Designing a nanobody against the ribosomal silencing factor RsfS

The site on RsfS, a protein from Bacillota, poses a mixed chemical problem. Aromatic and aliphatic side chains lie among acidic and basic ones, across strands, helices and loops. A binder has to cover the greasy surface while leaving the charged groups in contact with water or a suitable partner.

Target sequence: MKETIDAQVKGILETLYDKKALNILAIPVGDKTVLADWFIVCSGRATPQVKALCDELEDKAAGFGLTLRRREGYAEARWIVLDYGDILVHIFHPEERQYYNMEHLWDTDNGTIRYSEQRDAELR

Starting nanobody: QVQLVESGGGLVQAGGSLRLSCAVSGRTLGGLAVGWFRQAPGKEREFVAGILVGTGRTYVADSAKGRFTISRDNAKNSVYLQMDSLKPEDTALYYCAAWNPLLFFYRGNEEVVDYWGQGTQVTVSS

Modelled complex:
Amino acid sequence: MKETIDAQVKGILETLYDKKALNILAIPVGDKTVLADWFIVCSGRATPQVKALCDELEDKAAGFGLTLRRREGYAEARWIVLDYGDILVHIFHPEERQYYNMEHLWDTDNGTIRYSEQRDAELR
Amino acid sequence: QVQLVESGGGLVQAGGSLRLSCAVSGRTLGGLAVGWFRQAPGKEREFVAGILVGTGRTYVADSAKGRFTISRDNAKNSVYLQMDSLKPEDTALYYCAAWNPLLFFYRGNEEVVDYWGQGTQVTVSS
């Protein structure tokens, strides 16, 4: 049974949040590029957490119906990319992330889900 | 509106060097991935080298590794490709390209590219 892409994105976001990832974004990019439908972006606090986030997501991904095509950046853990086909997951060290304005990389950021803020507000 | 303008192409003997420049206008360099693709006659356009301008991290295709170096000059809003030890096989039309740095992972796929330059010809004679 294949999961829908919305359910797959949700599963990734929940996994990252539960593992204490910071500044989690889901960016719908299907109208901007043919290479993916979603970017998911988050940070770890330090190199060990960046790796731990990657490891946890890889452990859970099959449960969402995701197959990893390719991984880059794991050894240095400054910027890990997990390519699940329609979904590309970016796990940053904060020093690496500061060079990019993730919300405004294209001319519009309409439709971006600011997941950390959403979930934090729900826990009031 | 972003524009990319290449310069520095020309005719050179095998073993020689050229430096290509890509001047970016319409926005600052800092939020881009910038790189070079090339297309030889009768072949598909292929990735040569790219740089994440924000951090200065670079990647060079295997065919050019050790011979080509990509660099940036943020003050001049420009990216350069230094090509050394040129071979006749390097003869191609060289294009500057720019794209979203989150797609730098796909740097070998020209579909990432948001902005193309017009191309500059490099011809390496034997």

All structures and outcomes here are model predictions, and none has been tested in the laboratory. Numbering runs sequentially along each chain, not by an antibody scheme. Every substitution is in the binder, and each mutant is compared with the template, the best design so far. At the outset, the binder's CDR3 loop covers the target's strands and nearby hydrophobic residues, while CDR2 reaches the target's Trp79, Glu96 and Tyr99.

Q: Up, down or flat: what do glycine 31 to aspartate and phenylalanine 105 to tyrosine do to predicted binding?

A: Up, and this mutant becomes the template. Binder Tyr105 keeps the phenylalanine's packing against target Arg70, Glu72, Val81, Asp83 and Leu88. It gains a hydrogen bond to Asp83, while a backbone bond to Arg70 is lost. A ring with a polar tip plausibly suits this half greasy, half charged patch. Binder Asp31 also packs against target Leu105, which the glycine only grazed, so either change may contribute.

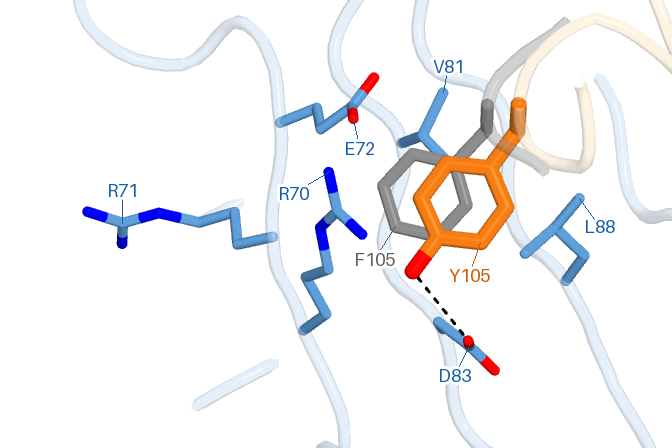
Phenylalanine 105 to tyrosine near target Arg70, Glu72, Val81, Asp83 and Leu88, with the old side chain gray, the new one orange and the target blue. In every panel, a dashed line is a polar contact in that particular model; the description keeps to bonds found in a majority of the models.

Q: Do threonine 55 to serine and leucine 103 to isoleucine make the modelled binder stickier?

A: No, far less sticky, and the model finds no reliable pose. In the template, binder Thr55 rests on target Glu96 and Tyr99, and binder Leu103 on target Phe39 and Trp106. Serine drops a methyl group, and isoleucine branches closer to the backbone, which may spoil the fit against those aromatic rings.

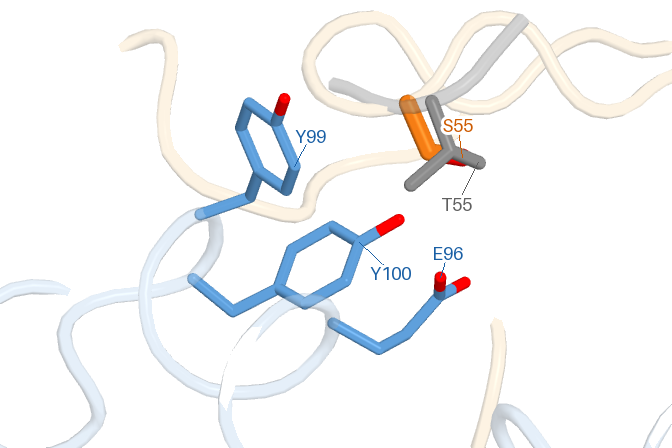
Threonine 55 to serine, overlaid on the template's pose, near target Glu96, Tyr99 and Tyr100.

Q: Would a mutant with threonine 55 to lysine, tyrosine 59 to phenylalanine and tyrosine 105 to lysine be preferred over the template?

A: No, the template is predicted to bind far better, and the mutant's placement is uncertain. Lysine at binder position 105 might reach the target's acids, but it removes a broadly packed ring and brings positive charge near target Arg70. The changes in CDR2 could also be responsible.

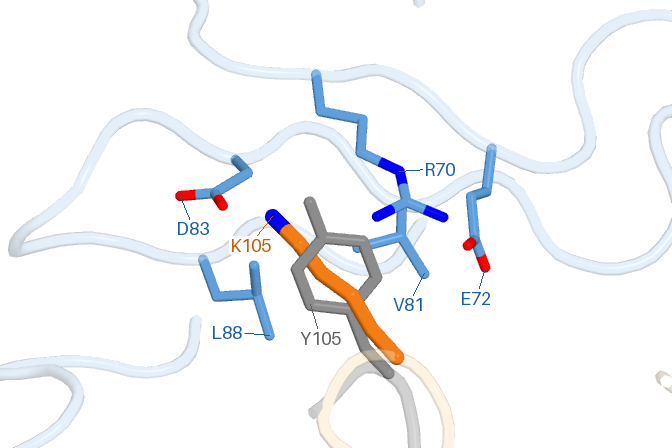
Tyrosine 105 to lysine, overlaid on the template's pose, near target Arg70, Glu72 and Asp83.

Q: True or false: threonine 55 to tyrosine with tryptophan 99 to isoleucine would favor binding.

A: True, by prediction, and both pass into the template. Binder Tyr55 packs against target Arg78 and Glu96, where threonine met Glu96 and Tyr99. An aromatic face is a good general partner for arginine, which may explain the gain. Binder position 99 makes no steady target contact with either side chain, so any effect from it is probably indirect.

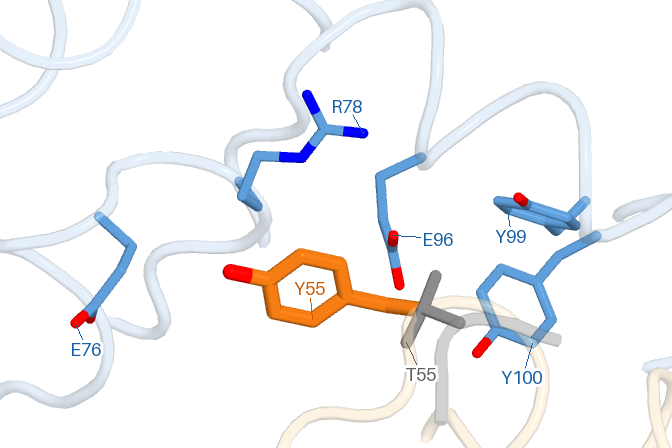
Threonine 55 to tyrosine near target Arg78, Glu96 and Tyr99.

Q: After aspartate 31 to arginine and tyrosine 59 to isoleucine, does predicted binding go down?

A: Yes, a long way. Binder Asp31, by now only brushing target Leu105, gives way to an arginine that brushes target Tyr99 and His104. Binder position 59 loses a faint contact with target Glu72, and binder Tyr55 gains a backbone hydrogen bond to target Tyr100. These small shifts do not explain so large a drop.

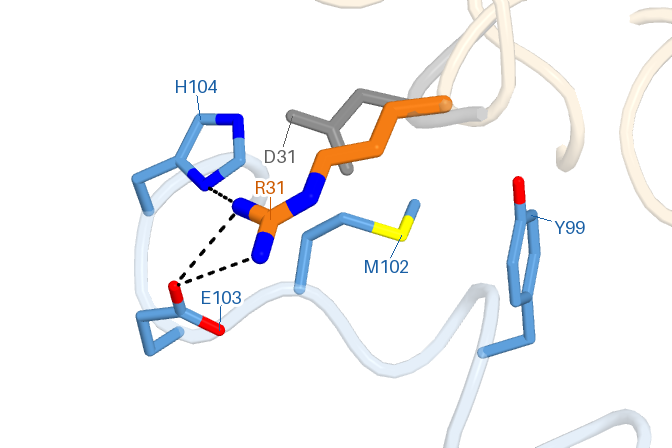
Aspartate 31 to arginine near target Tyr99, Met102, Glu103 and His104.

Q: Which way does predicted binding move with glycine 30 to tryptophan, valine 53 to proline and glycine 54 to serine: up, down or flat?

A: Up, and all three join the template. Binder Trp30 packs on target Tyr99 and His104, with a backbone hydrogen bond to Tyr99, where glycine hardly made contact. Binder Pro53 and Ser54 both settle against target Tyr99 and Tyr100, and position 54 trades a backbone bond to Tyr100 for a hydrogen bond to target Glu96. Fuller coverage of these aromatic residues seems to outweigh a lost contact between binder Leu102 and target Phe39.

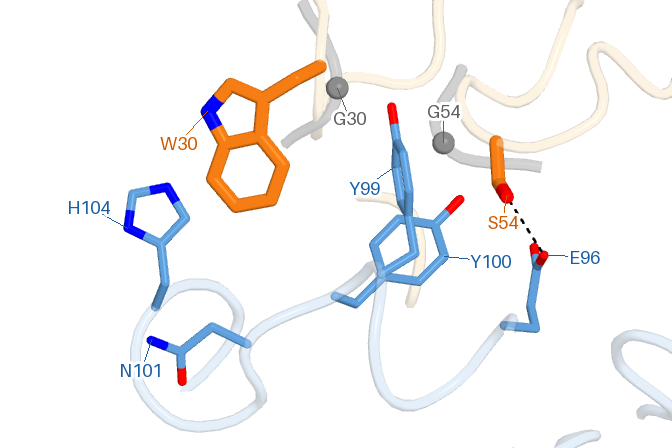
Glycine 54 to serine and glycine 30 to tryptophan near target Glu96, Tyr99, Tyr100 and His104.

Q: Is the binder expected to be stickier with proline 101 to glutamine and leucine 102 to phenylalanine?

A: No, much less sticky, with no convincing pose. Binder Pro101 lies against target Trp79, Tyr100 and Leu105, while binder Leu102 nestles among target Trp79, His90, Met102, Leu105 and Trp106. Glutamine brings polarity and flexibility to this hydrophobic center, and phenylalanine may be too bulky for it.

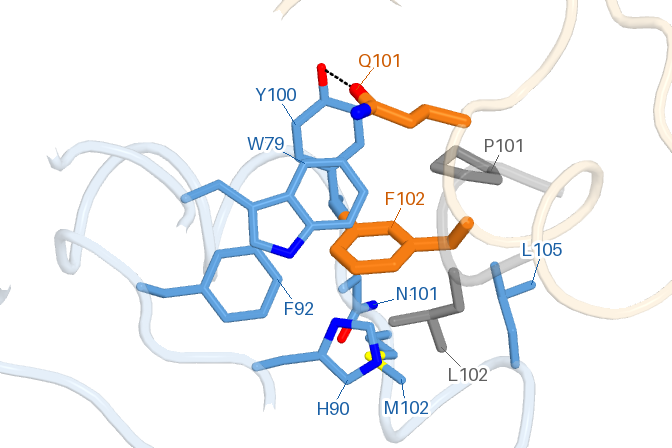
Leucine 102 to phenylalanine and proline 101 to glutamine near target Trp79, His90, Tyr100 and Leu105.

Q: Would tyrosine 59 to arginine with leucine 102 to isoleucine be preferred for engaging the target?

A: No, the prediction strongly favors the template and cannot place the mutant with confidence. Isoleucine is as greasy as binder Leu102, so if that change is responsible, the pocket is selecting for shape. Binder Tyr59 only skims target Glu72, but its replacement cannot be cleared of blame.

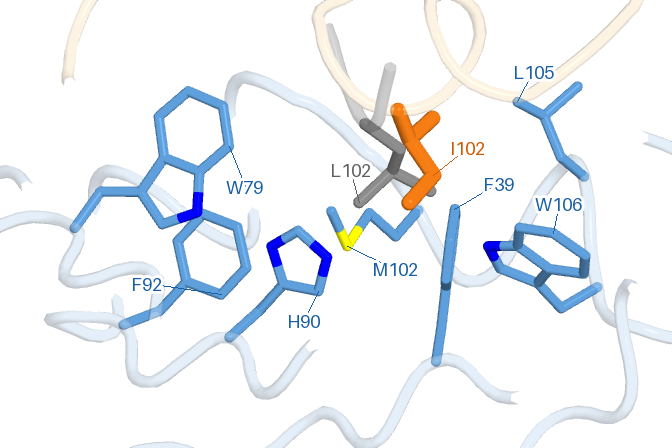
Leucine 102 to isoleucine near target Trp79, His90, Met102, Leu105 and Trp106.

Q: True or false: leucine 52 to valine, leucine 103 to alanine and tyrosine 106 to aspartate would together favor binding.

A: False; they are predicted to disfavor it heavily, and no dependable pose emerges. The shorter side chains at binder positions 52 and 103 probably pull away from target Trp79, Phe39 and Trp106. Aspartate would also put a charge where binder Tyr106 covers the nonpolar target residues Leu35, Phe39 and Leu88.

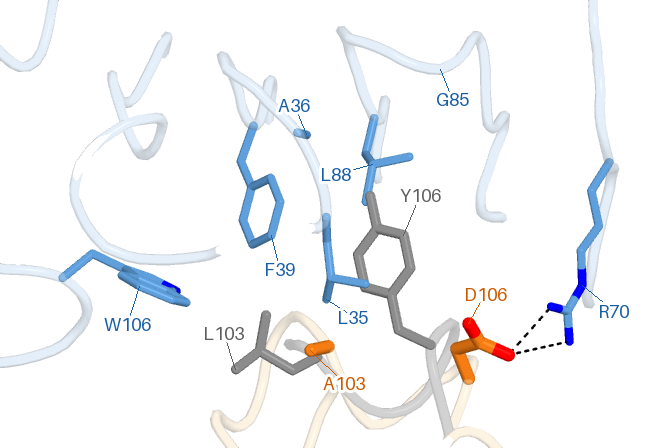
Tyrosine 106 to aspartate and leucine 103 to alanine near target Leu35, Phe39, Leu88 and Trp106.

Q: Does computed binding fall after tryptophan 30 to phenylalanine and leucine 103 to glycine?

A: Yes, steeply, and the pose becomes uncertain. Phenylalanine offers target Tyr99 and His104 a smaller ring. Glycine leaves no side chain to meet target Phe39 and Trp106 and may loosen CDR3, which looks the larger disruption, though the two are not tested apart.

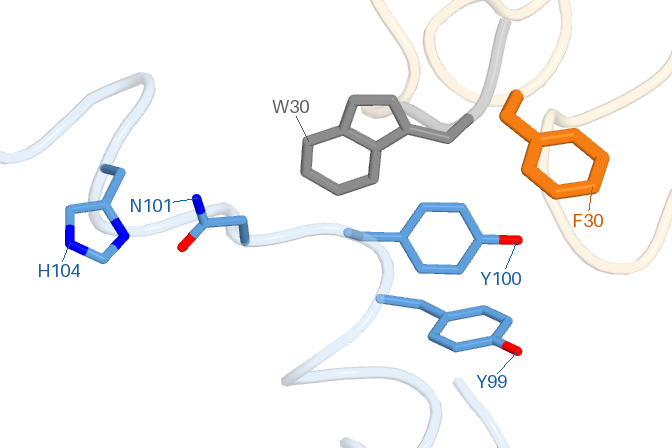
Tryptophan 30 to phenylalanine near target Tyr99 and His104.

Q: Up, down or flat: how do tyrosine 59 to phenylalanine and tyrosine 105 to phenylalanine affect predicted binding?

A: Far down. Binder Phe105 keeps the ring's packing and regains the backbone bond to target Arg70, but cannot hydrogen bond to target Asp83. Binder Trp30 also loses its packing on target His104. This fits a useful role for the hydroxyl at 105. However, binder position 59 loses a hydroxyl too and may matter, although its light touch on target Glu72 persists.

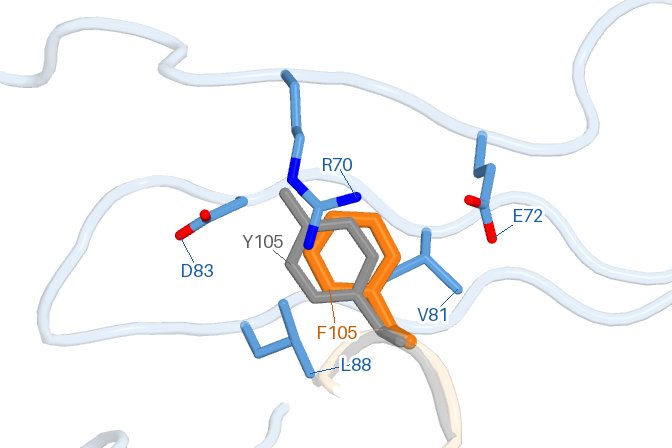
Tyrosine 105 to phenylalanine near target Arg70, Glu72, Val81, Asp83 and Leu88.

Q: Do leucine 52 to valine and tyrosine 106 to leucine give a stickier binder in the model?

A: No, a far less sticky one, without a trustworthy pose. Both replacements are hydrophobic, so greasiness alone appears insufficient. Valine may fall short of target Trp79, and leucine lacks the broad face that binder Tyr106 presents to target Leu35, Phe39 and Leu88.

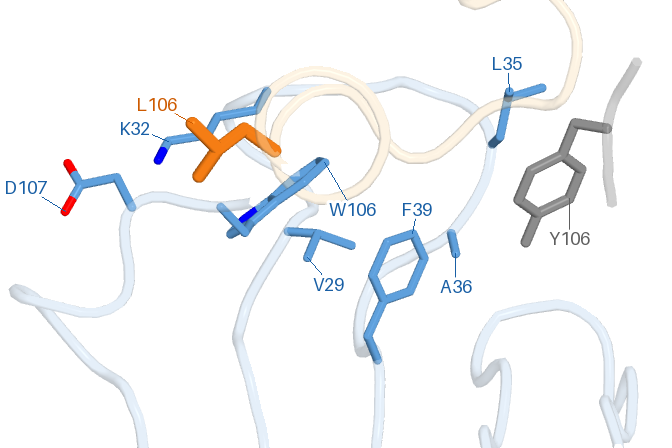
Tyrosine 106 to leucine, overlaid on the template's pose, near target Leu35, Ala36 and Phe39.

Q: Would the mutant with serine 54 to glycine and tyrosine 55 to serine be preferred over the template?

A: No, the template is predicted to bind better. Binder Ser55 forms hydrogen bonds to target Glu96 but gives up the packing on target Arg78. Binder Gly54 loses the serine's bond to Glu96, and binder Trp30 and Pro53 lose their hold on target Tyr99. The new hydrogen bonds apparently do not repay these losses.

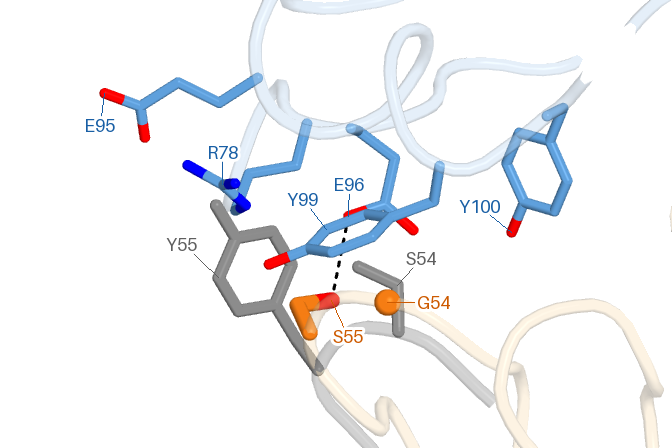
Tyrosine 55 to serine and serine 54 to glycine near target Arg78, Glu96, Tyr99 and Tyr100.

Q: True or false: serine 54 to glycine with tyrosine 106 to arginine would favor binding.

A: False; the model strongly disfavors the pair and settles on no clear pose. The previous mutant also carries binder Gly54 and suffers less, which casts suspicion on the arginine. Its charge is a poor match for target Leu35, Phe39 and Leu88.

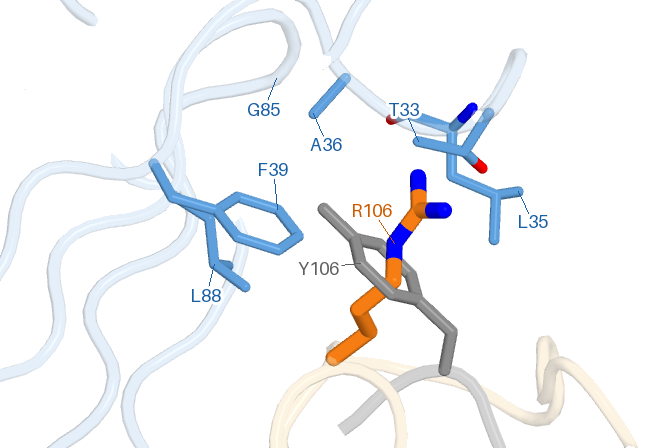
Tyrosine 106 to arginine, overlaid on the template's pose, near target Leu35, Phe39 and Leu88.

Q: With tryptophan 30 to glycine and aspartate 31 to glycine, is binding predicted to go down?

A: Yes, it goes down. Binder Gly30 keeps the backbone hydrogen bond to target Tyr99, but the tryptophan's packing on Tyr99 and His104 disappears. So does the hydrogen bond that binder Asp31 makes to target His104 in the current template. These CDR1 side chains seem to strengthen an interface that can still form without them.

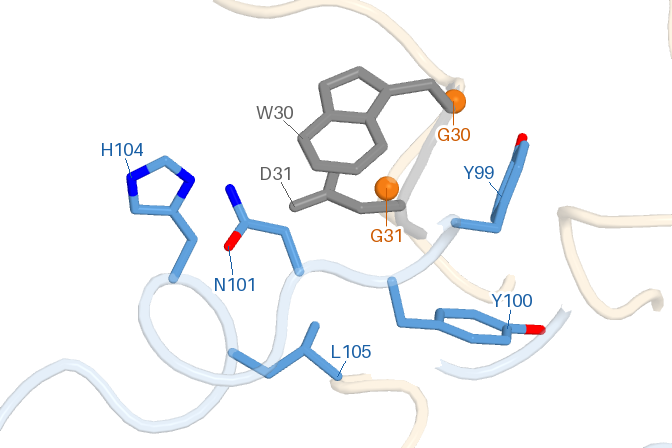
Tryptophan 30 to glycine and aspartate 31 to glycine near target Tyr99, His104 and Leu105.

Q: Is predicted binding up, down or flat with proline 53 to isoleucine and leucine 103 to arginine?

A: Sharply down, with no secure placement on the target. Replacing binder Pro53 may reshape CDR2 where it meets target Tyr99 and Tyr100. Arginine can lie against aromatic rings, but may be too long and polar for the spot beside target Phe39 and Trp106.

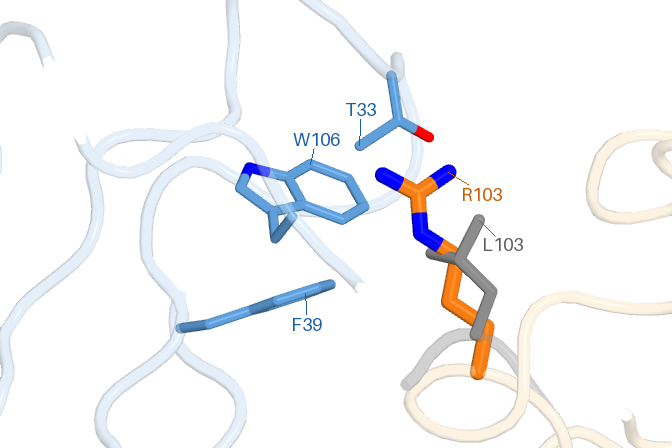
Leucine 103 to arginine, overlaid on the template's pose, near target Thr33, Phe39 and Trp106.

Q: Should leucine 52 to valine, serine 54 to glycine and tyrosine 105 to asparagine make the binder stickier?

A: No, it is predicted to be far less sticky, and its pose is unresolved. Asparagine can form hydrogen bonds, but lacks the reach and flat surface of binder Tyr105. The other changes trim side chains that meet target Trp79 and Glu96, so the loss may be shared.

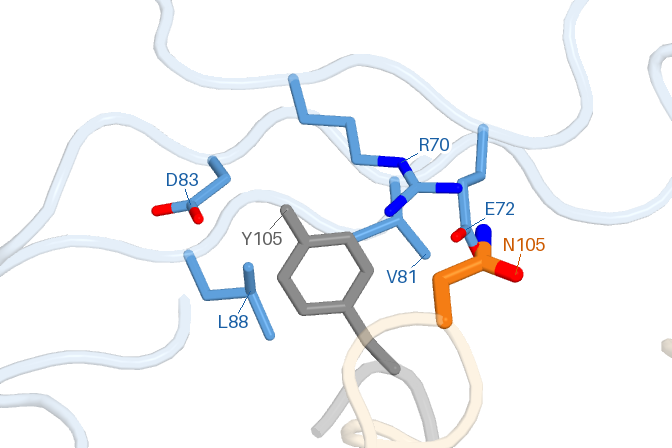
Tyrosine 105 to asparagine, overlaid on the template's pose, near target Arg70, Val81, Asp83 and Leu88.

Q: Would tyrosine 55 to valine with tyrosine 106 to tryptophan be preferred for engaging the target?

A: No, the template is expected to bind far better, and the mutant has no credible pose. Valine removes the ring beside target Arg78, yet serine at that position allowed a milder loss. This hints that tryptophan fits poorly against target Leu35, Phe39 and Leu88, despite being aromatic.

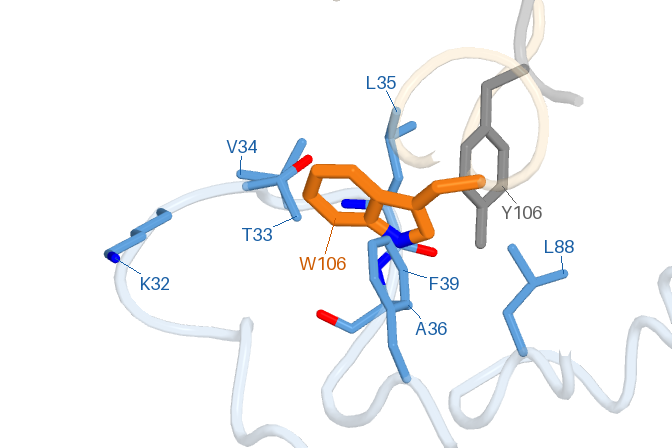
Tyrosine 106 to tryptophan, overlaid on the template's pose, near target Leu35, Phe39 and Leu88.

The best design overall is the standing template, which carries Trp30, Asp31, Pro53, Ser54, Tyr55, Ile99 and Tyr105. It is predicted to bind far better than the starting nanobody, with a confidently modelled interface.

Final nanobody: QVQLVESGGGLVQAGGSLRLSCAVSGRTLWDLAVGWFRQAPGKEREFVAGILPSYGRTYVADSAKGRFTISRDNAKNSVYLQMDSLKPEDTALYYCAAINPLLFYYRGNEEVVDYWGQGTQVTVSS

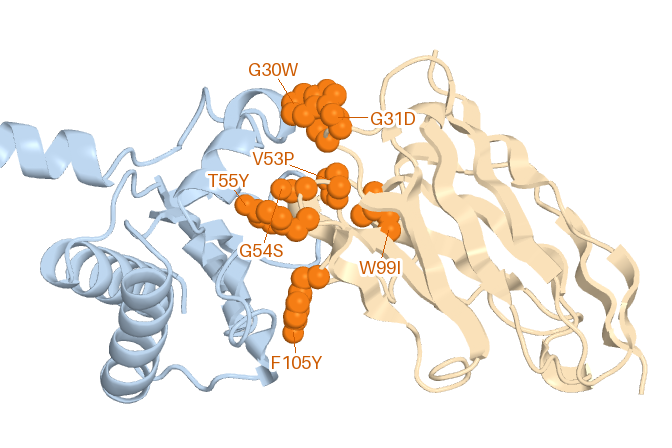
The whole final complex, with the target pale blue, the binder pale orange and side chains that differ from the start as orange spheres.

The predictions favor a closely fitted hydrophobic center. Binder Leu52, Pro101, Leu102 and Leu103 cover the surface around target Phe39, Trp79, Leu105 and Trp106, and binder Tyr106 extends that cover to target Leu35 and Leu88. At binder position 105, they favor a ring with a hydroxyl for target Asp83.

Around this center, they favor binder Trp30, Pro53 and Ser54 against the target's Tyr99, Tyr100 and His104 patch, and binder Tyr55 against target Arg78. Polar partners complete the edge: binder Asp31 meets target His104, and binder Ser54 meets target Glu96. Binder Arg57 and Arg107 form salt bridges with target Glu76 and Glu72, although neither is varied here.

The predictions argue against shrinking, enlarging, rebranching or charging the central side chains, and against stripping the rings from the edge. Every mutant that replaces binder Tyr59 also fares badly, for reasons its contacts do not reveal. Because substitutions always come in groups, these preferences are firmer for the combinations than for any single residue.